# Minibinder design against a DUF4304 domain-containing protein

Target sequence: MADGSAPTAQQAFTALMRARIAPGLRALGFKGSGRTYELPHLETWALIGFQKAAHSTAEHIEFTVNVTVADKRGWAQARRREPHLPARPSPNTVYGAAAWHSRIGRLLPANRDTWWTISATTDPEPVARGVISAVTEYALPAIRERRRA

Starting binder: DLEYEFAEAVFSDPARAERLLVELVRREGVRASDLFPPPDDPDDPHARRLYDRVVAVLKRHGLWR

Here is the predicted structure of the unmutated complex.
């Protein structure tokens, strides 16, 4: 058993992702683990990525969600021109016209950069519920819209 | 949407991408490091090249924090 050490914000974030957010995303049809998840589709890459703020510390982590959609054929063409591109786009970077990208806060009604905070003492349930609700209500519809485009 | 326009221009029109990047950081009122974290995968050359360029541009403009 632990020697009585309090968990760090990093441990709390890892537990939040493993115990709550990842299972919630899988219930929505995503596949993946850690900080990158895919909604499988025959013709498109549709991905969600979790991005920690660079200023996060042992006491406080802030994170947000990135959403990426790319046509699989167009992505394959982009890789022919740029062979160092990965087989699947990362949702946590941008690729110009080869892949549509948005921060989840830009998809919400407030249209502002949206970040969640977790520390060793944060109740993880409201954080997880907020993330899953944002994905369900805003990221999934945006993915569907970009698939039709 | 400034983020989308930046993403679209980032490799096809570098001068426009730099202007959009500066505008994005100034309008958002947030620290640039919150907008552009280091790459998740250290072996992803695309993500590394993009990050280094963003940091260099923003440092030249006094906006990297």
């Amino acid at each position: 058993m632990a020697d009585g050490s309090a968990p760090t914000a990093q441990q709390a974030f890892t537990a939040l992702m493993r115990a709550r957010i990842a299972p919630g995303l899988r219930a929505l049809g995503f596949k993946g683990s850690g900080r990158t998840y895919e909604l499988p589709h025959l013709e498109t890459w549709a991905l969600i990525g979790f991005q920690k703020a660079a200023h996060s510390t042992a006491e406080h982590i802030e994170f947000t969600v990135n959403v990426t959609v790319a046509d699989k054929r167009g992505w394959a063409q982009a890789r022919r021109r740029e062979p160092h591109l990965p087989a699947r786009p990362s949702p946590n970077t941008v690729y110009g016209a080869a892949a549509w990208h948005s921060r989840i806060g830009r998809l919400l009604p407030a249209n502002r950069d949206t970040w969640w905070t977790i520390s060793a003492t944060t109740d993880p349930e409201p954080v997880a519920r907020g993330v899953i609700s944002a994905v369900t209500e805003y990221a999934l519809p945006a993915i569907r819209e970009r698939r039709r485009a | 949407d400034l983020e989308y326009e930046f993403a679209e221009a980032v490799f096809s029109d570098p001068a426009r991408a730099e202007r959009l990047l500066v505008e994005l950081v100034r309008r958002e009122g947030v620290r640039a490091s919150d907008l552009f974290p280091p790459p998740d995968d250290p072996d992803d050359p695309h993500a590394r090249r993009l990050y280094d360029r963003v940091v260099a541009v923003l440092k030249r403009h006094g906006l990297w924090r």

Every structure and binding outcome here was computed, and nothing was measured experimentally.

## 1. H46N

H46N, in the binder's third helix, was predicted to weaken binding. The histidine had rested against target L85 and Y95 and hydrogen-bonded to the backbone of V94. With asparagine, the candidate could not be placed reliably on the target. An amide can still form hydrogen bonds, so the ring's packing surface was probably what it lacked.

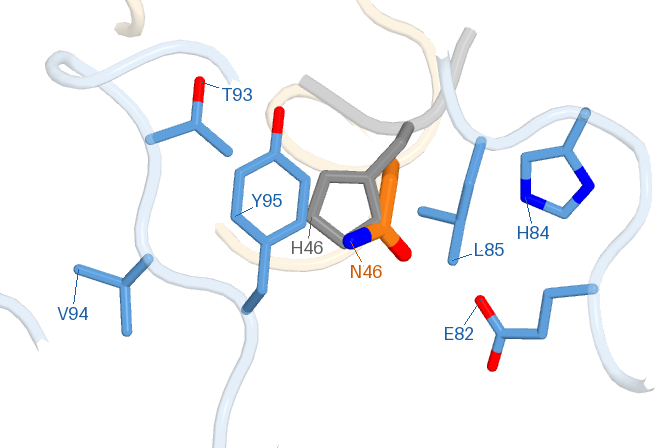
Binder swap H46N near target L85, V94 and Y95, with the old side chain gray, the new one orange and target residues blue. Only one of the repeated predictions is pictured each time, with dashes for its possible hydrogen bonds; a bond that most other predictions lack is treated as absent in the text.

## 2. E3Y+L50N

Predicted affinity was lower with E3Y+L50N. Binder E3, in the first helix, had grazed target R103 and R106, while L50, in the third, had lightly touched T93 and V94. No dependable binding position emerged. A polar amide may be a poor neighbour for valine, but the two swaps could not be judged separately.

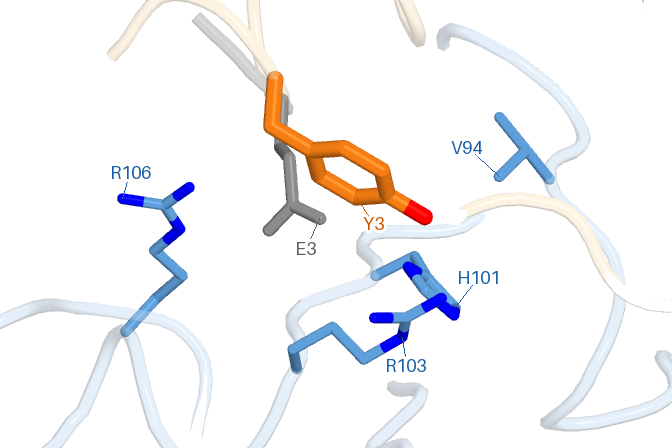
Binder swap E3Y with target V94, H101, R103 and R106.

## 3. Y4L+D40N+R49G

The predicted effect of Y4L+D40N+R49G was negative. Binder Y4 had leaned on target W100, while loop residue D40 and third-helix R49 had formed salt bridges with target R35 and E82, respectively. The swaps removed a ring and both charges, and the binder's placement became uncertain. Any of them could have contributed.

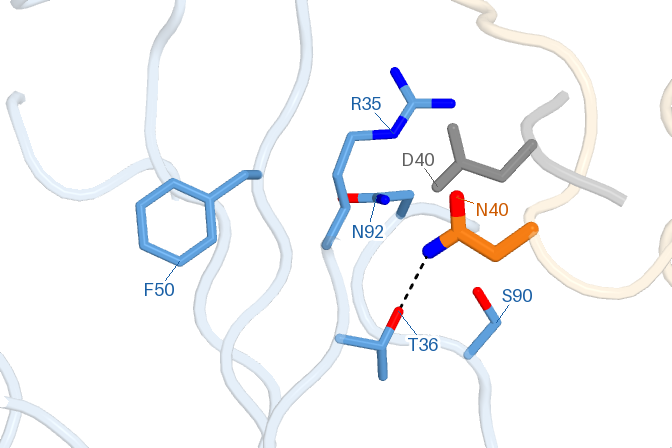
Binder swap D40N with target R35, S90 and N92.

## 4. E8Y+L35D+R49Q

E8Y+L35D+R49Q was predicted to weaken binding. Binder E8, in the first helix, had lain against target A97, and the loop backbone at L35 had hydrogen-bonded to target R103. Glutamine lacked the charge that had paired R49 with target E82. Without a trustworthy model of the complex, the cause remained open.

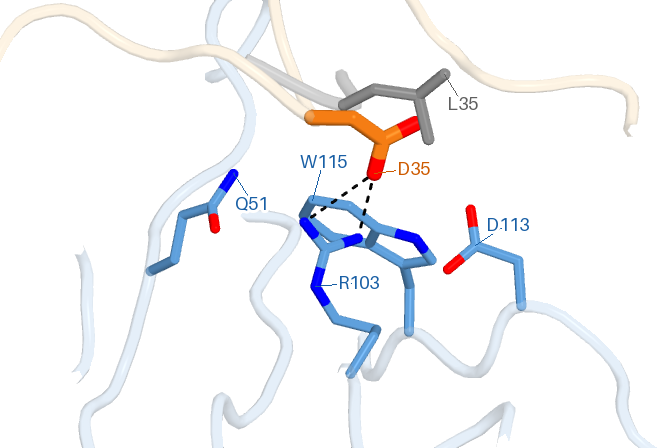
Binder swap L35D with target Q51, R103, D113 and W115.

## 5. L50Y

With L50Y, predicted affinity fell. Although the binder's leucine had only brushed target T93 and V94, tyrosine left the candidate with no well-defined position on the target. The larger ring may have fitted poorly there or disturbed the binder's own packing. The starting binder remained the working design.

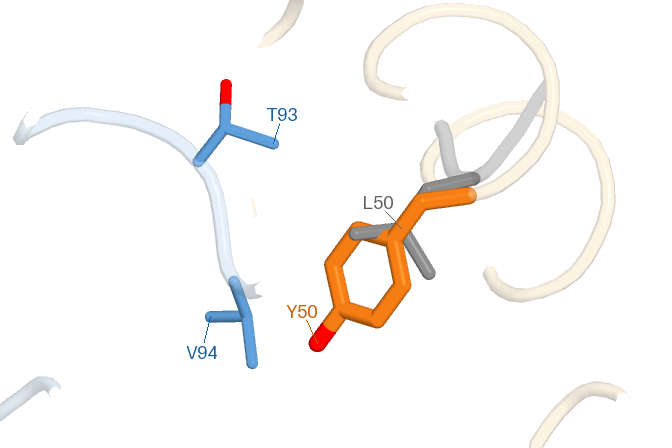
Binder swap L50Y beside target T93 and V94.

## 6. E3I+Y4N+A7G

E3I+Y4N+A7G, all in the first helix, was predicted to strengthen binding greatly, and this candidate became the working design. Where binder E3 had skimmed two arginines, I3 settled against target V94 and H101. N4 traded tyrosine's contact with target W100 for a hydrogen bond to the H101 backbone. G7 only grazed target V94 and G96, giving up alanine's packing on the former and its backbone hydrogen bond with the latter.

Elsewhere, binder L35 lost its bond to target R103, and binder E28 came near the like-charged target D113. Smaller residues at 4 and 7 may have let the helix sit better while isoleucine supplied a nonpolar contact, though no swap was isolated.

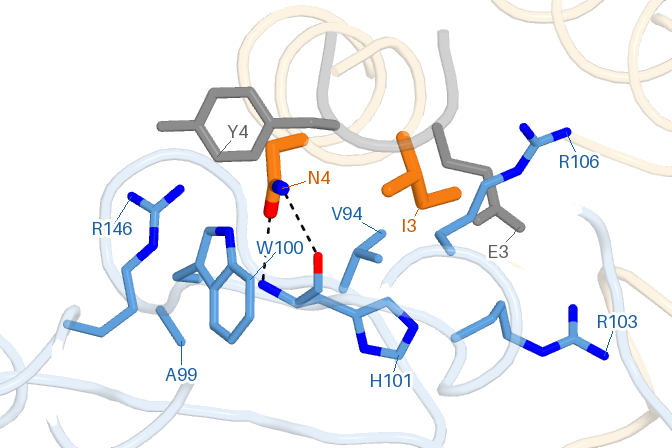
Binder swaps Y4N and E3I with target V94, W100, H101 and R103.

## 7. E8R+H46Y

Predicted affinity was higher with E8R+H46Y, and both swaps were carried forward. Binder R8 lay against target G96 and A97, as the glutamate had. Y46 kept contact with target L85 and Y95 and added E82, but lost histidine's hydrogen bond to V94. Binder D40 also gained a hydrogen bond to target S90 and contact with N92.

Together with H46N, this suggested that a ring mattered more at position 46 than that hydrogen bond, although R8 may have accounted for some or all of the gain.

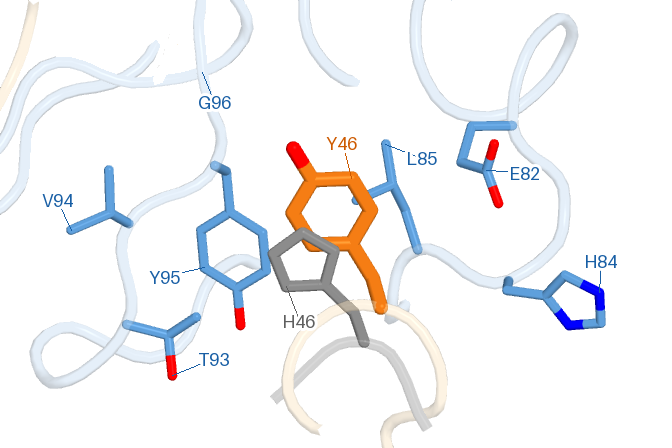
Binder swap H46Y with target E82, H84, L85 and Y95.

## 8. I3V+D34Q+A47V

The predicted effect of I3V+D34Q+A47V was strongly negative. Binder loop residue D34 had been well anchored, with backbone hydrogen bonds to target Q51 and R103, packing against A53 and W115, and a bond to the A54 backbone. Binder I3 had rested on target V94, and third-helix A47 on target T93.

The candidate found no reliable binding arrangement. The longer glutamine may have upset the loop's fit, but either valine could also have been responsible.

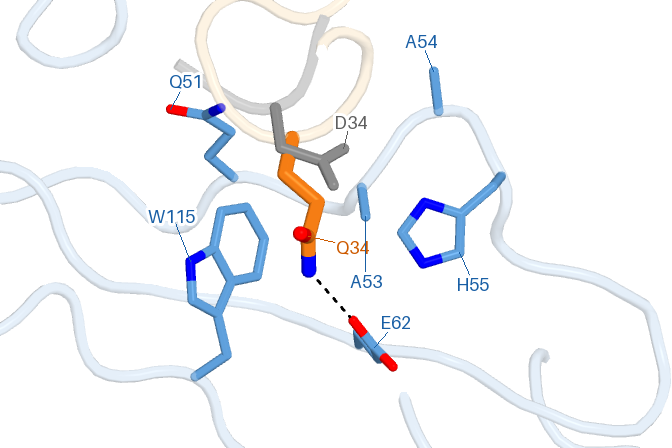
Binder swap D34Q with target Q51, A53, A54 and W115.

## 9. L35H+L50F

L35H+L50F was predicted to weaken binding sharply. Binder L35 had only skirted target R103 and D113, whereas H35 made a backbone hydrogen bond to R103. F50 met target V94, as leucine had. However, binder D34 lost contact with target A53, and binder D40 lost its bond to target S90.

These modest shifts did not explain so large a drop. As with L50Y, a ring at position 50 may have fitted poorly.

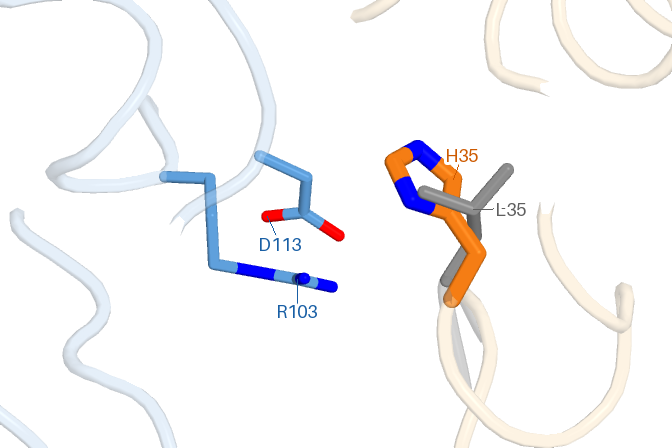
Binder swap L35H near target R103 and D113.

## 10. E28D

E28D, in the second helix, left predicted affinity essentially unchanged and was not kept. The shorter acid preserved the salt bridge with target R106 and no longer sat close to the negatively charged target D113. Either acid seemed adequate, and easing the possible repulsion brought no evident benefit.

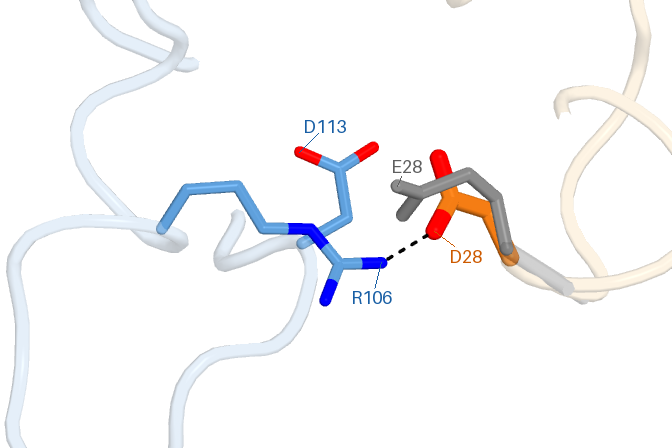
Binder swap E28D with target R106 and D113.

## 11. I3V+N4D

Predicted affinity was much lower with I3V+N4D. Binder I3 had pressed against target V94, but the shorter valine scarcely reached V94 or H101. D4 lost asparagine's hydrogen bond to the target H101 backbone and merely brushed G96. Binder Y46 also lost contact with target E82.

Unlike asparagine, an aspartate side chain normally cannot donate a hydrogen bond, which may explain the missing bond. Both swaps plausibly loosened the first helix.

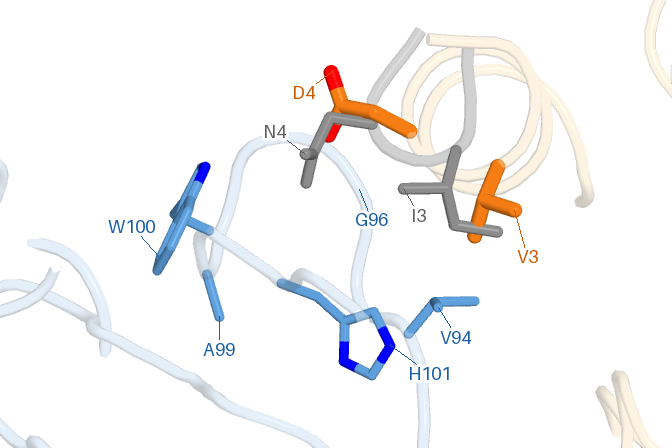
Binder swaps N4D and I3V with target V94, G96 and H101.

## 12. S33R

S33R, in the binder's loop, was predicted to strengthen binding and joined the working design. Serine had made only glancing contact with target A54, whereas the long arginine side chain lay against it. Binder R31 gained a salt bridge with target E62, F6 met target V94, and L35 regained its backbone bond to target R103.

In exchange, binder I3 left target V94, and D40 lost hydrogen bonds to target S90 and N92. R33 made no salt bridge with the target, so the benefit probably came from packing and a resettled loop.

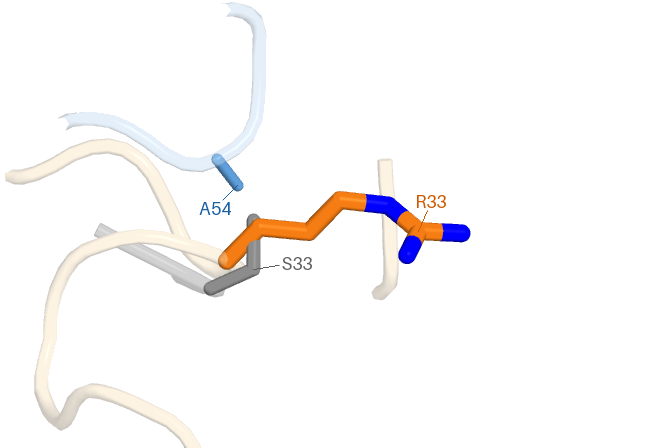
Binder swap S33R beside target A54.

## 13. G7H

G7H had a large negative predicted effect. Histidine rested on target V94, where glycine had only grazed V94 and G96. But binder I3 and N4 both lost their hold on target H101, and F6 lost V94.

New contacts from binder R31 to target W115, D40 to target N92 and Y46 to target H84 did not compensate. The bulky ring probably displaced the first helix, suggesting that position 7 needed to be small.

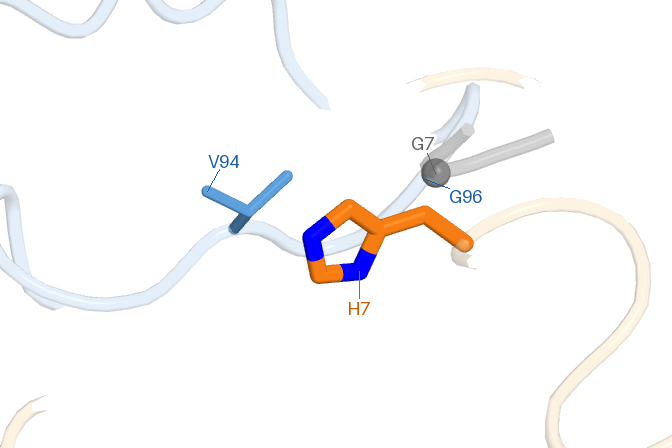
Binder swap G7H near target V94 and G96.

## 14. R8Y

Predicted affinity dropped steeply with R8Y. Tyrosine covered target G96 and A97, just as arginine had. Binder G7 gained a backbone hydrogen bond with target G96 and R31 a hydrogen bond to target H55, while I3 lost contact with target H101.

The contacts gave little explanation for the size of the loss. A flexible side chain may have suited this spot better than a rigid ring, consistent with the earlier candidate containing E8Y.

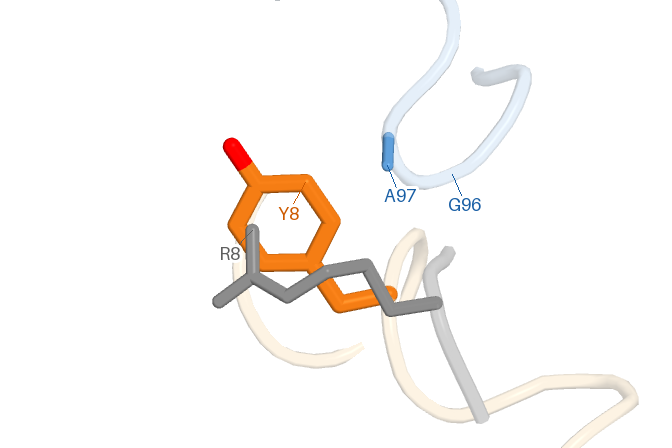
Binder swap R8Y with target G96 and A97.

## 15. I3L+E28Q+D34N

I3L+E28Q+D34N was predicted to weaken binding considerably. Binder L3 rested on target V94 instead of H101, and Q28 reduced the salt bridge with target R106 to a hydrogen bond. N34 kept all of aspartate's contacts.

Binder F6, R31 and L35 lost their links to target V94, E62 and R103, respectively, although D40 gained one to target N92 and A47 to target T93. Removing two negative charges near the target's arginines may have been costly, but the effect of I3L could not be separated out.

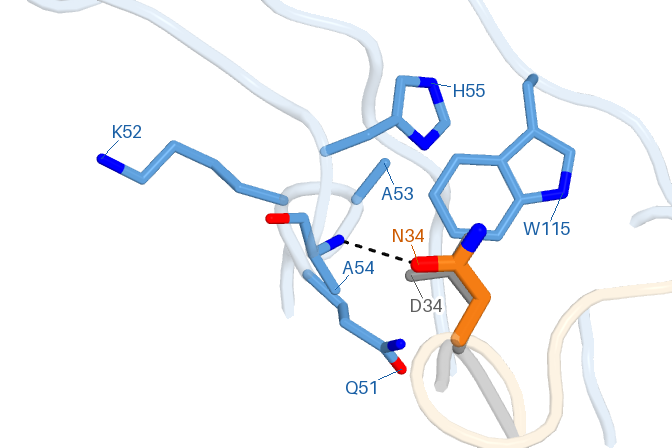
Binder swap D34N with target Q51, A53, A54 and W115.

## 16. F36A

For F36A, the predicted effect was markedly negative. The phenylalanine, in the binder's loop, had covered target T93 and V94, whereas alanine made no consistent contact. Binder F6 also lost target V94, L35 its bond to target R103, and P37 its contact with target N92.

Fresh contacts from binder I3 to target V94, R31 to target W115 and A47 to target T93 did not make up for this. The ring probably both covered a nonpolar patch and braced the loop.

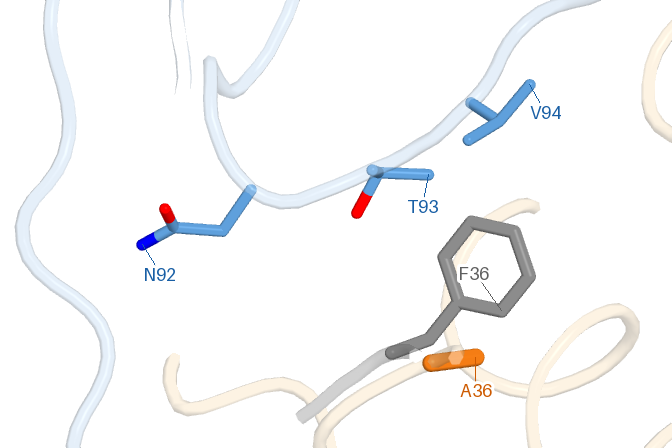
Binder swap F36A with target N92, T93 and V94.

## Final design and what the predictions favor

The best design was candidate 12, carrying E3I+Y4N+A7G+E8R+S33R+H46Y. Its predicted affinity was far higher than the starting binder's, and its interface was modelled with confidence.

Final binder: DLINEFGRAVFSDPARAERLLVELVRREGVRARDLFPPPDDPDDPYARRLYDRVVAVLKRHGLWR

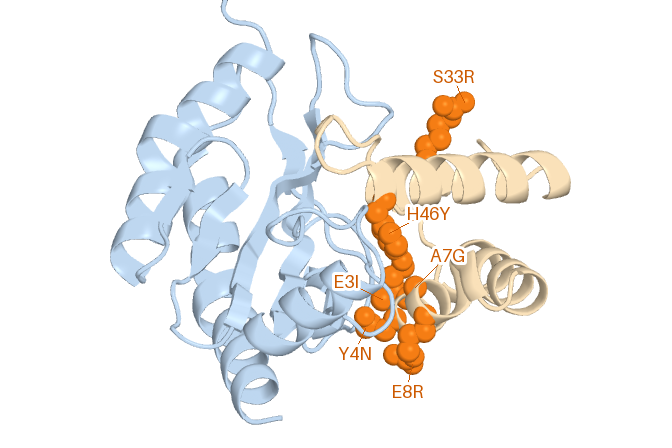
The whole final complex, with the target pale blue, the binder pale orange and side chains that differ from the start as orange spheres.

The predictions favor nonpolar cover for target V94, supplied by binder F6, F36 and L50, and a ring at binder position 46 against target E82, H84, L85 and Y95. In the first helix, they favor isoleucine at 3 and asparagine at 4 beside target H101, a very small residue at 7, and arginine at 8 over target G96 and A97.

They also favor an acid of either length at binder position 28 for target R106, R31 opposite target E62, and a long side chain at 33 against target A54. Binder D34 is best retained among target Q51, A53, A54, R103 and W115, although, as at positions 3 and 4, its replacements came only in combinations.

The models argue against histidine at binder position 7, tyrosine at 8, rings at 50, and removing the rings at 36 or 46. Extra contacts did not guarantee higher predicted affinity, particularly when the first helix lost its hold on target H101.